# Fitting a nanobody to the mixed surface of NudI

This site on NudI, a nucleoside triphosphatase from Salmonella typhimurium, sets greasy side chains right beside charges of both signs, spread over helices, strands and loops. A binder has to cover the hydrocarbon without stranding polar groups away from water.

The target sequence is: MRQRTIVCPLIQNDGCYLLCKMADNRGVFPGQWALSGGGVEPGERIEEALRREIREELGEQLILSDITPWTFRDDIRIKTYADGRQEEIYMIYLIFDCVSANRDICINDEFQDYAWVKPEELALYDLNVATRHTLALKGLL

The starting nanobody (VHH) is: EVQLLESGGGEVQPGGSLRLSCAASGFTVSSNIMSWYRQAPGKQREWVSVIFADGDTYYAESVKGRFTISRDNAKNTLYLQMSSLRAEDTAVYYCAKINKIKSPSDRGQFAYWGQGTLVTVKP

Predicted structure:
Amino acid sequence: MRQRTIVCPLIQNDGCYLLCKMADNRGVFPGQWALSGGGVEPGERIEEALRREIREELGEQLILSDITPWTFRDDIRIKTYADGRQEEIYMIYLIFDCVSANRDICINDEFQDYAWVKPEELALYDLNVATRHTLALKGLL
Amino acid sequence: EVQLLESGGGEVQPGGSLRLSCAASGFTVSSNIMSWYRQAPGKQREWVSVIFADGDTYYAESVKGRFTISRDNAKNTLYLQMSSLRAEDTAVYYCAKINKIKSPSDRGQFAYWGQGTLVTVKP
Repeated sequence: MRQRTIVCPLIQNDGCYLLCKMADNRGVFPGQWALSGGGVEPGERIEEALRREIREELGEQLILSDITPWTFRDDIRIKTYADGRQEEIYMIYLIFDCVSANRDICINDEFQDYAWVKPEELALYDLNVATRHTLALKGLL
Repeated sequence: EVQLLESGGGEVQPGGSLRLSCAASGFTVSSNIMSWYRQAPGKQREWVSVIFADGDTYYAESVKGRFTISRDNAKNTLYLQMSSLRAEDTAVYYCAKINKIKSPSDRGQFAYWGQGTLVTVKP
């Protein structure tokens, strides 16, 4: 069974949390709303991977004023390929509390939109399962 | 035409129980994100609970462990089972059908709302 380690920043600014809408043709949960984040590459340190993913997915203008390791969780995810073949993937999520000093986002092609969302409005978004679990663990959902 | 008809509200003593119902027409409850909200006098509307199309449920911290959201697909009806009721639970409760948010500017257009049902927990 293949394993992936995911760094996942839970980013807040002035009481709002960043959600990104997955592109319709990308990722495990196309078209749903998610936290940003991605895989740690071979030889890469965890914080290096987190800052790289934030830069790549959210742009270089977002200024992070605090990054704190928060928790981890794991899961077994089923990936279905175009030919119908299925693969189990062992997922390890390393989750970070992040505070930004601004809201300047430049999303890459993994996402089609983004939003800074008040906690009481998070339930209005079609959140992917992984994001629901993270937000629930934080007490936000 | 989308319609949501809440019922089951009323007066109850502290510690009591009520079950709210939301009969839906014009769409399939099990294929949609369904939610309960409430509004107490003089306060802003607040989220209470949500059930996603895949059946996952989530609750506001203030009601967690006391309220249960569920649905009956055969009756096309959403429920909120409330127990251990407290005075601060007094509010008008609203059923909502959540349309998917396509952009942040769409938030005011994201839900069809019922007319509400009043729950009063006596002091």

All structures and outcomes here come from computation, not measurement. Numbering is sequential along each chain rather than by an antibody scheme. Target residues are labeled as the target's or NudI's, and the rest are the binder's. Each step is built on and compared with the running best, initially the starting design.

## The CDRs around target residues 124 to 136

Step 1 is Ile33His + Phe52Ser. In CDR1, Ile33 rests against target Asp126, while Phe52 in CDR2 lies on target Leu127 and Arg132. Introducing the pair is predicted to lower binding sharply. No reliable pose emerges, so new contacts cannot be assigned. Lost hydrophobic cover is a plausible cause, but either replacement could be responsible.

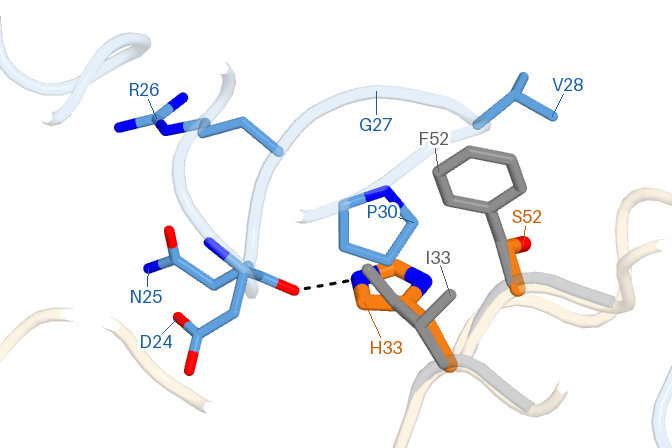
Ile33His + Phe52Ser near target Asp24 to Val28 and Pro30, with the old binder laid onto the new pose, old side chains gray, new ones orange and target residues blue. In every panel, a dashed line is a polar contact in that particular model; only those that persist from model to model count as bonds in the text.

Step 2 is Tyr58Thr, at a CDR2 ring that spans target Arg132, Ala136 and Leu141. Evaluated for its predicted effect on binding, it gets a strongly unfavorable call. The binder's placement becomes uncertain. Threonine keeps a hydroxyl but is probably too short to reach across this patch.

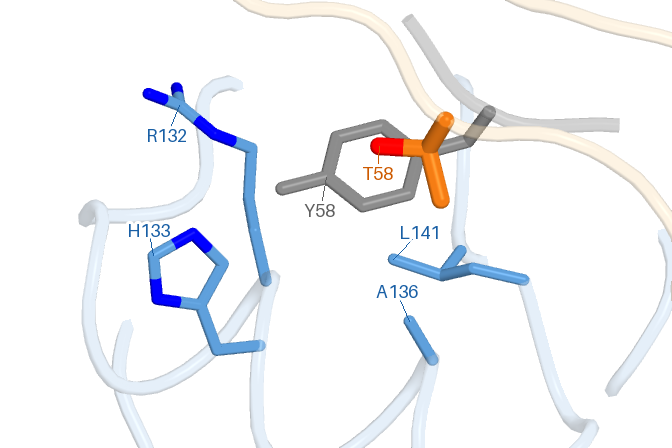
Tyr58Thr beside target Arg132, His133, Ala136 and Leu141.

Step 3 moves to CDR3 with Ile98Met + Lys100Val. Ile98 sits against target Leu124, and Lys100 grazes target Asp126. When both are introduced, the modelled complex is much weaker. There is no dependable geometry to explain why, or to separate the two replacements.

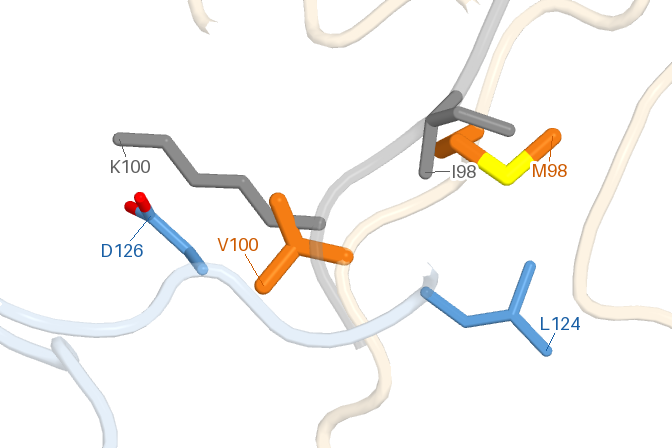
Ile98Met + Lys100Val with target Leu124 and Asp126.

## Position 52 and the surrounding loops

Step 4, Phe52Trp, enlarges the ring lying on target Leu127 and Arg132. Against the running best, its predicted binding is judged worse. Tryptophan keeps both partners and adds target Asp126. Elsewhere, Tyr37 and Trp47 reach target Glu120, while Val50 leaves target Ala123. The bulkier indole may shift the binder into a poorer fit despite the added contacts.

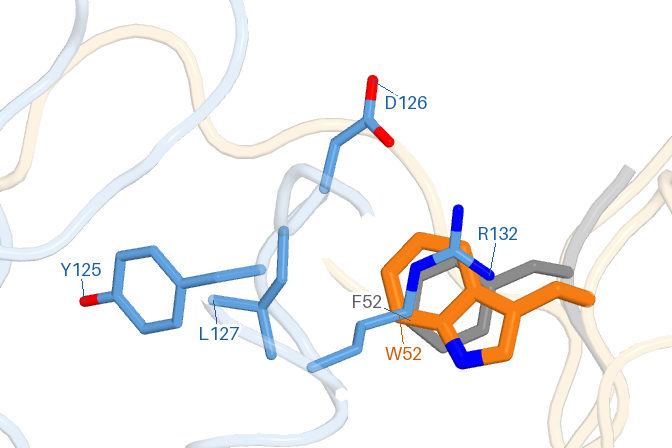
Phe52Trp among target Tyr125, Asp126, Leu127 and Arg132.

Step 5, Phe52Tyr, adds a hydroxyl to that same ring over target Leu127 and Arg132. Honestly, the prediction looks like a wash, and Phe52 stays. Tyrosine holds on to target Arg132 and hydrogen bonds to the backbone of target Tyr125, while Ser103 gains a bond to target Asp113. Packing on target Leu127 disappears, as does Val50's on target Ala123, so gains and losses may cancel.

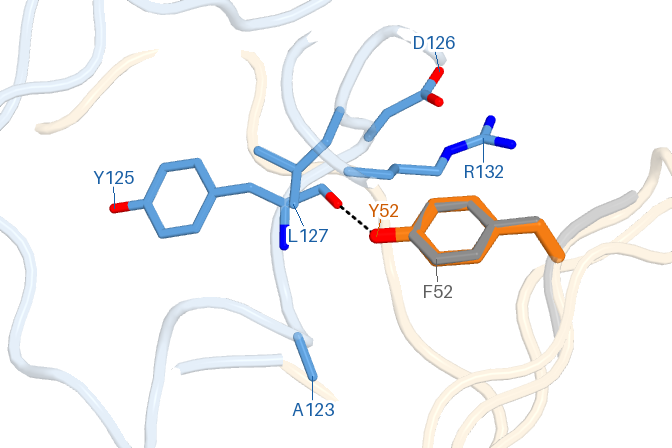
Phe52Tyr with target Ala123, Tyr125, Leu127 and Arg132.

Step 6 is Phe52Gln + Ser103His, replacing the ring on target Leu127 and Arg132 and a CDR3 serine that skims target Asp113. Introducing them is expected to cut binding severely. The complex has no trustworthy arrangement. Losing the flat aromatic face is a reasonable suspect, though the histidine may contribute.

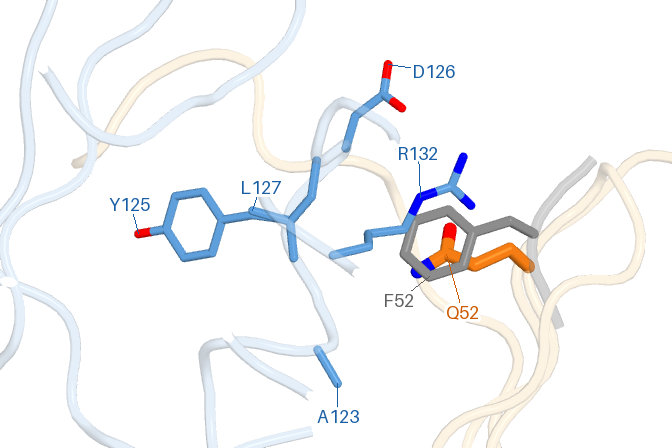
Phe52Gln near target Tyr125, Asp126, Leu127 and Arg132.

Step 7 is Ile33Val + Ala53Glu. Ile33 leans on target Asp126, whereas Ala53 in CDR2 has no consistent partner. The computed call on binding is strongly unfavorable, and the pose is unresolved. Trimming the isoleucine could loosen packing, or another acid beside the binder's Asp54 and Asp56 could disturb the loop.

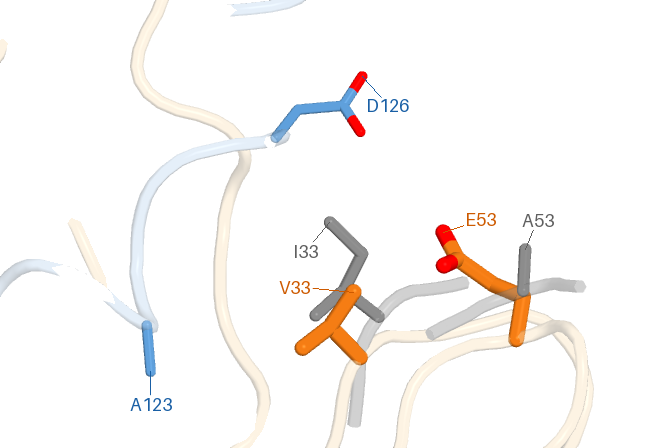
Ile33Val + Ala53Glu with target Ala123 and Asp126.

Step 8, Phe52Asp, puts an acid where the ring meets target Leu127 and Arg132. With it in place, the predicted complex is far weaker. No clear pose remains. Aspartate can pair with arginine in principle, but this spot seems to need a broad surface for the arginine to lie against.

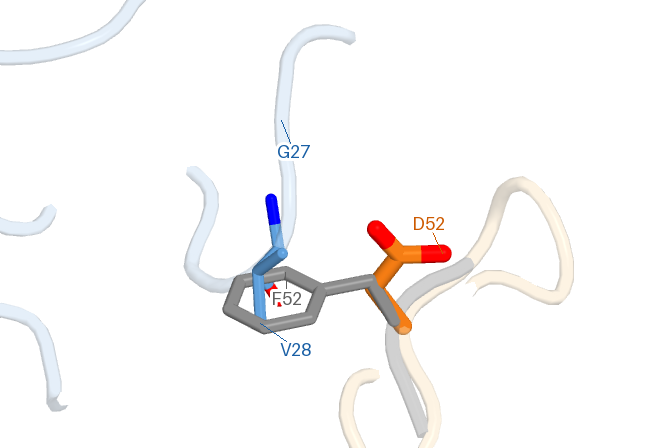
Phe52Asp near target Gly27 and Val28, with the old binder laid onto the new pose.

## CDR3 and CDR2, from the target's strand to its helices

Step 9 is Phe52Tyr + Pro104Ser. Phe52 covers target Leu127 and Arg132, and Pro104 in CDR3 rests on the target's strand residues Asp113 and Ala115. Set against the running best, this variant is judged better in predicted binding, and both replacements carry forward.

Tyr52 again bonds to the backbone of target Tyr125, and Ser104 hydrogen bonds to target Asp113 through both backbone and side chain. Since Phe52Tyr alone is neutral, the gain points to Pro104Ser, at least alongside Tyr52. Proline has no backbone NH, so replacing it plausibly supplies a donor for the target's carboxylate.

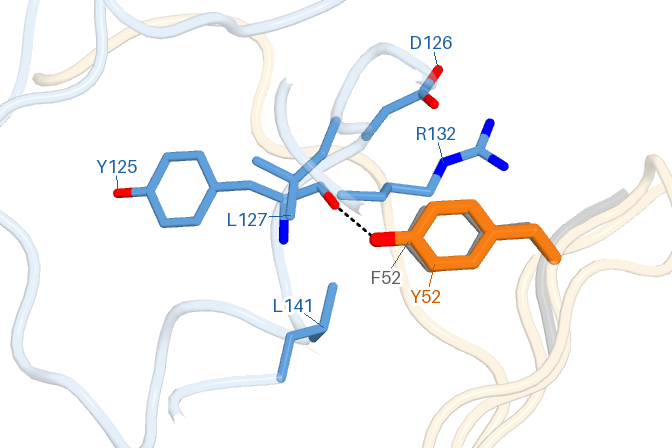
Phe52Tyr with target Tyr125, Leu127, Arg132 and Leu141.

Step 10 is Tyr58Leu + Ile98Val, shrinking the ring on target Arg132, Ala136 and Leu141 and the side chain on target Leu124. Frankly, the modelled mutant looks like a tie, and it is not kept. Leu58 still reaches target Arg132 and Leu141, and Val98 still meets target Leu124. Asp56 gains a hydrogen bond to target His133 as Tyr52 loses its own. Leucine apparently offers enough hydrophobic reach at 58, where threonine does not.

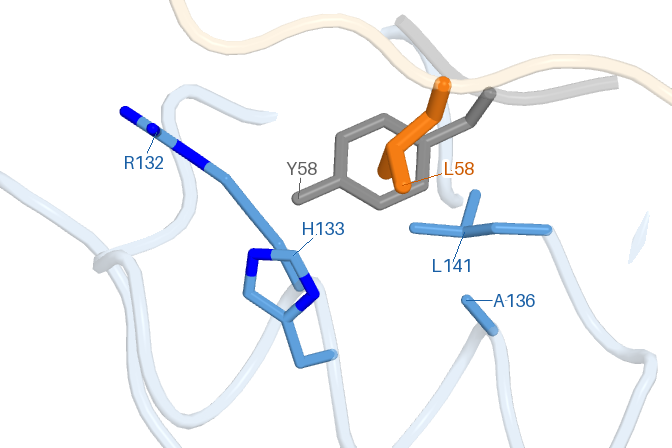
Tyr58Leu beside target Arg132, His133, Ala136 and Leu141.

Step 11, Ile98Leu, moves the branch point of the side chain touching target Leu124. Introducing it is predicted to leave binding intact, and Ile98 stays. Leucine spreads onto target Tyr125 and Asp126, but Lys100 loses that aspartate, and the Ile101 backbone switches from target Trp33 to target Lys21. This seems an even trade.

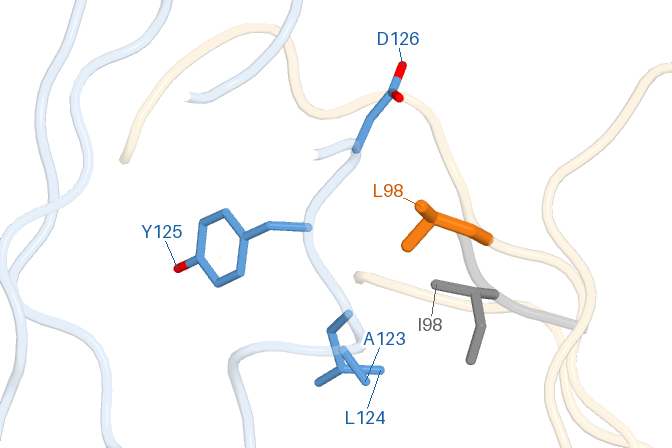
Ile98Leu along target Ala123, Leu124, Tyr125 and Asp126.

Step 12 is Phe110Gln, at a CDR3 ring that also presses on target Leu124. Its predicted effect on binding is slightly favorable, and it joins the running best. Glutamine only brushes that leucine here. The ring appears dispensable, but the contacts do not explain the small gain.

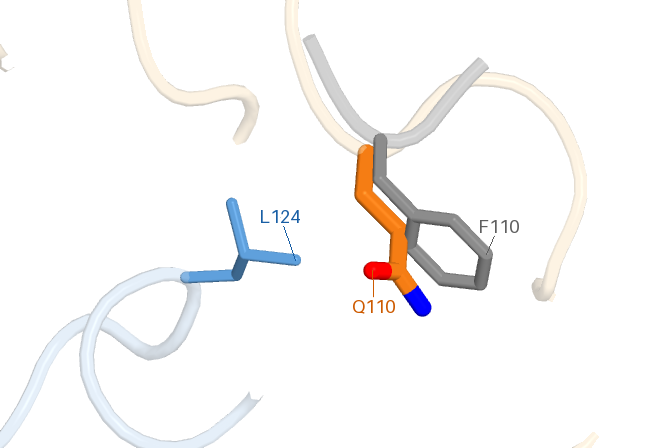
Phe110Gln next to target Leu124.

## The acidic edge of CDR2

Step 13 is Tyr52Trp + Asp56Asn. Tyr52 bonds to the backbone of target Tyr125 and lies on target Arg132, with which Asp56 forms a salt bridge. When the pair is introduced, the computed complex is much weaker.

Trp52 contacts target Asp126, Leu127 and Arg132 without the backbone bond, Asn56 only skims target Val129 and Arg132, and Ile33 leaves target Asp126. Tryptophan already carries a penalty in step 4, and removing the charge probably adds to it, though that replacement is not tested alone.

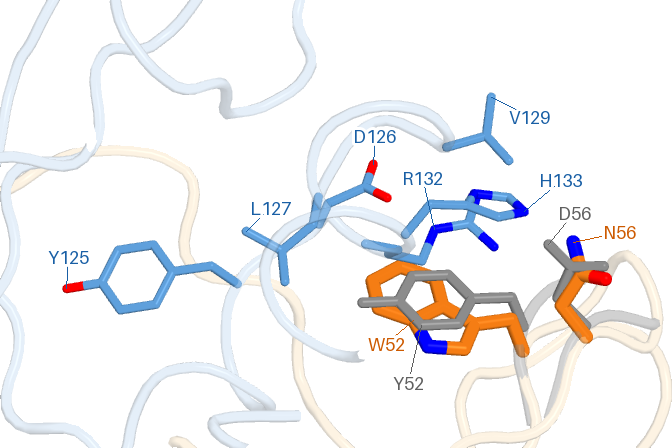
Tyr52Trp + Asp56Asn with target Tyr125, Asp126, Leu127, Val129 and Arg132.

Step 14 is Asp56Glu + Lys100Pro, lengthening the acid paired with target Arg132 and replacing the lysine at the fringe of target Asp126. Compared with the running best, its modelled binding is judged better, and both replacements are kept.

Glu56 preserves the salt bridge while also touching and hydrogen bonding to target His133. Pro100 settles on target Asp126, and Ile101 gains a backbone-to-backbone bond with target Leu124. Tyr58 and Glu61 pick up target His133 and Gly139, respectively. Longer reach in CDR2 and a stiffer CDR3 are both plausible causes, and their shares cannot be separated.

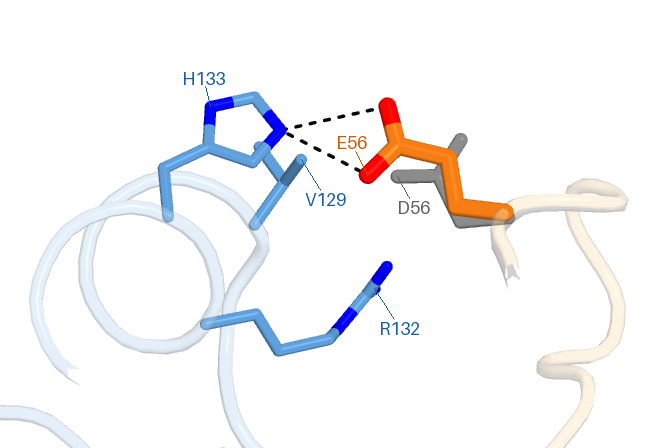
Asp56Glu facing target Val129, Arg132 and His133.

## CDR3 along the target's strands

Step 15 is Ile98Val + Ser104Ala. Ile98 contacts target Leu124, and Ser104 holds target Asp113 through backbone and hydroxyl. Honestly, predicted binding looks unchanged, so the running best stands. Val98 keeps its partner, while Ala104 retains the backbone bond and touches target Ala115. This suggests that the backbone at 104 matters more than the hydroxyl.

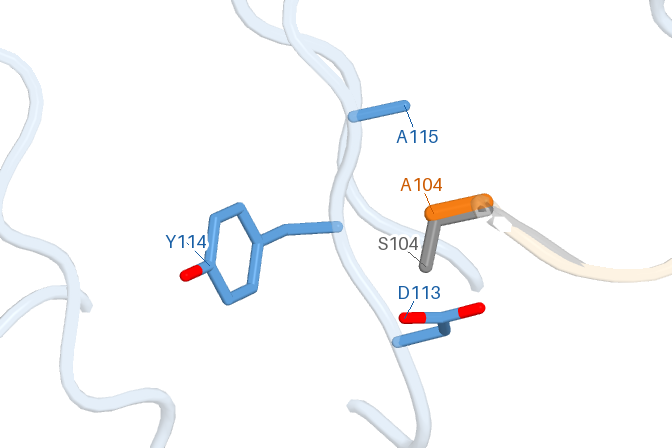
Ser104Ala along target Asp113, Tyr114 and Ala115.

Step 16 is Tyr52Trp + Ser104Tyr, at the residues hydrogen bonded to NudI's Tyr125 backbone and Asp113, respectively. Introducing them is expected to lower binding. Tyr104 keeps the backbone bond and stretches over target Tyr114, Ala115 and Trp116, bonding to the backbone of the last. Trp52 gives up the bond to target Tyr125. Given step 4, tryptophan could account for the decline, so tyrosine's own effect at 104 remains open.

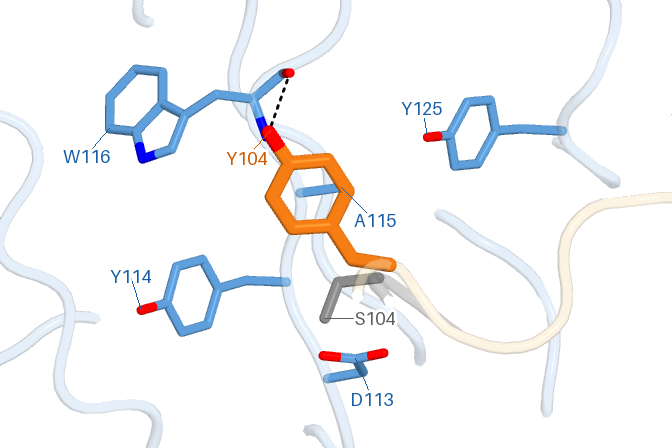
Ser104Tyr with target Asp113, Tyr114, Ala115 and Trp116.

Step 17 is Ile101Tyr + Ser103Phe. Ile101 lies on target Leu124 and Tyr125, with backbone bonds to target Trp33 and Leu124, while Ser103 lightly meets target Trp33 and Asp113. The computed call on binding is neutral, and neither is kept. Tyr101 moves to target Pro30, and Phe103 covers target Lys21, Gln112 and Asp113. The backbone bond to target Lys21 passes from Lys102 to Pro100. The loop seems to find a different but comparable fit.

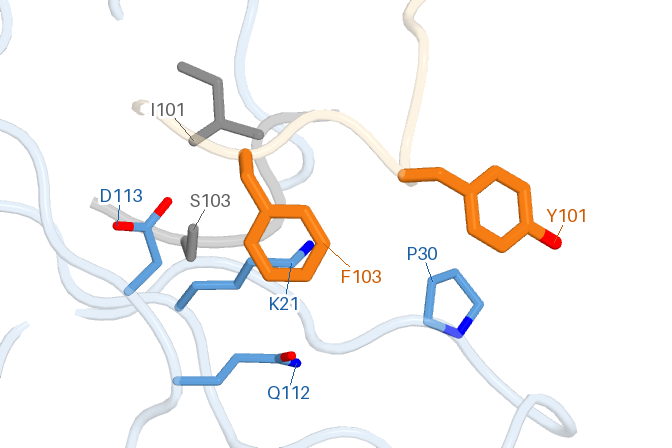
Ile101Tyr + Ser103Phe near target Lys21, Pro30, Gln112 and Asp113, with the old binder laid onto the new pose.

Step 18 is Tyr59Trp + Lys102Thr. Tyr59 in CDR2 hardly reaches target Leu141, and the Lys102 backbone bonds to target Lys21. With both introduced, the predicted complex is slightly weaker. Both positions keep their contacts, and Ser104 gains some on the strand. However, Glu56 and Tyr58 stop packing against target His133, and Glu61 leaves target Gly139, so the small cost may be indirect.

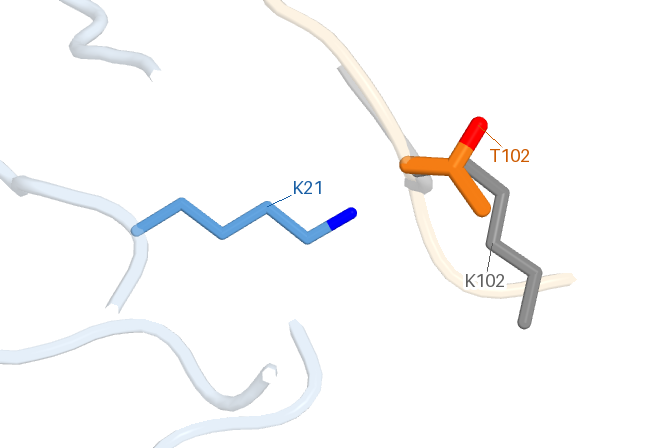
Lys102Thr beside target Lys21.

## The CDR2 rings around target Arg132

Step 19 is Tyr52Ala + Tyr58Glu. Both rings touch target Arg132, with Tyr52 also bonding to the backbone of target Tyr125 and Tyr58 covering target His133, Ala136 and Leu141. Against the running best, predicted binding is judged far worse.

Ala52 scarcely reaches the arginine, and Glu58 hydrogen bonds to target His133 but loses target Leu141. Asp54's salt bridge to target Arg132 also goes, along with Ile33's packing on target Asp126 and Trp47's on target Ala123. An extra acid apparently cannot replace the surface the rings provide together.

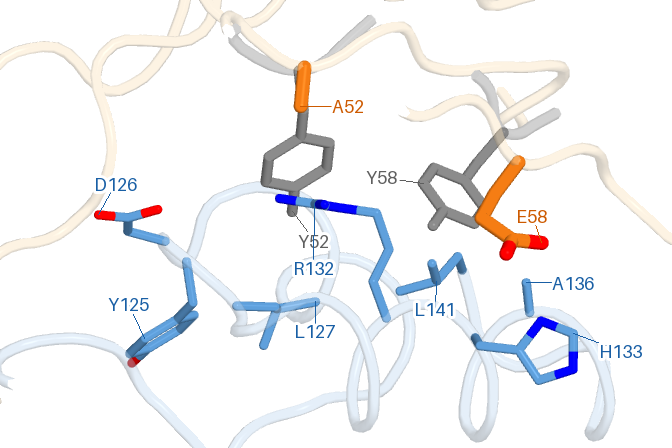
Tyr52Ala + Tyr58Glu with target Tyr125, Arg132, His133, Ala136 and Leu141.

## The whole interface

The overall best is the step 14 design, carrying Phe52Tyr + Asp56Glu + Lys100Pro + Pro104Ser + Phe110Gln. Its predicted binding ranks far above the start, and its interface is modelled with confidence.

Its sequence is: EVQLLESGGGEVQPGGSLRLSCAASGFTVSSNIMSWYRQAPGKQREWVSVIYADGETYYAESVKGRFTISRDNAKNTLYLQMSSLRAEDTAVYYCAKINPIKSSSDRGQQAYWGQGTLVTVKP

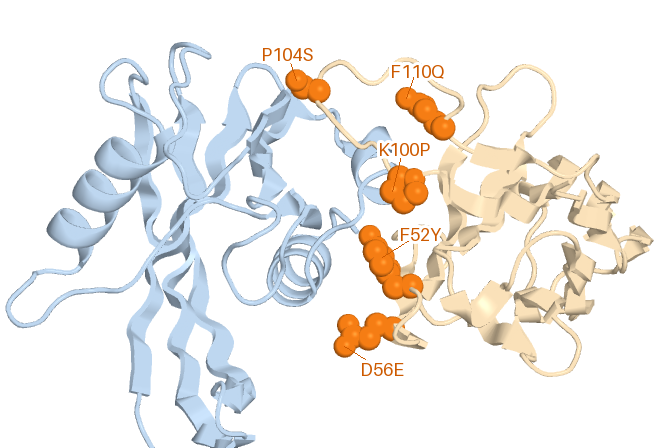
The whole final complex, with the target pale blue, the binder pale orange and side chains that differ from the start as orange spheres.

The predictions favor a CDR2 that surrounds target Arg132 with both packing and negative charge. That means phenylalanine or tyrosine at 52, tyrosine or possibly leucine at 58, and acids at 54 and 56, where Glu56 also reaches target His133. Alongside, the best design keeps Ile33 on target Asp126 and framework Trp47 on target Ala123 and Leu141.

In CDR3, they favor a branched aliphatic residue at 98 against target Leu124, and serine or alanine at 104 with a backbone free to bond to target Asp113. Pro100 is favored in company with Glu56, and glutamine slightly over phenylalanine at 110. Much of this loop's hydrogen bonding runs through its backbone, which may explain why it tolerates several side-chain changes.

They disfavor tryptophan or aspartate at 52 and threonine at 58. Every pair that removes the ring at 52, alters Ile33 or neutralizes 56 also ranks far lower, as does Ile98Met + Lys100Val, though those warnings apply to the combinations. New contacts alone are a poor guide here, because they often come at the expense of existing ones.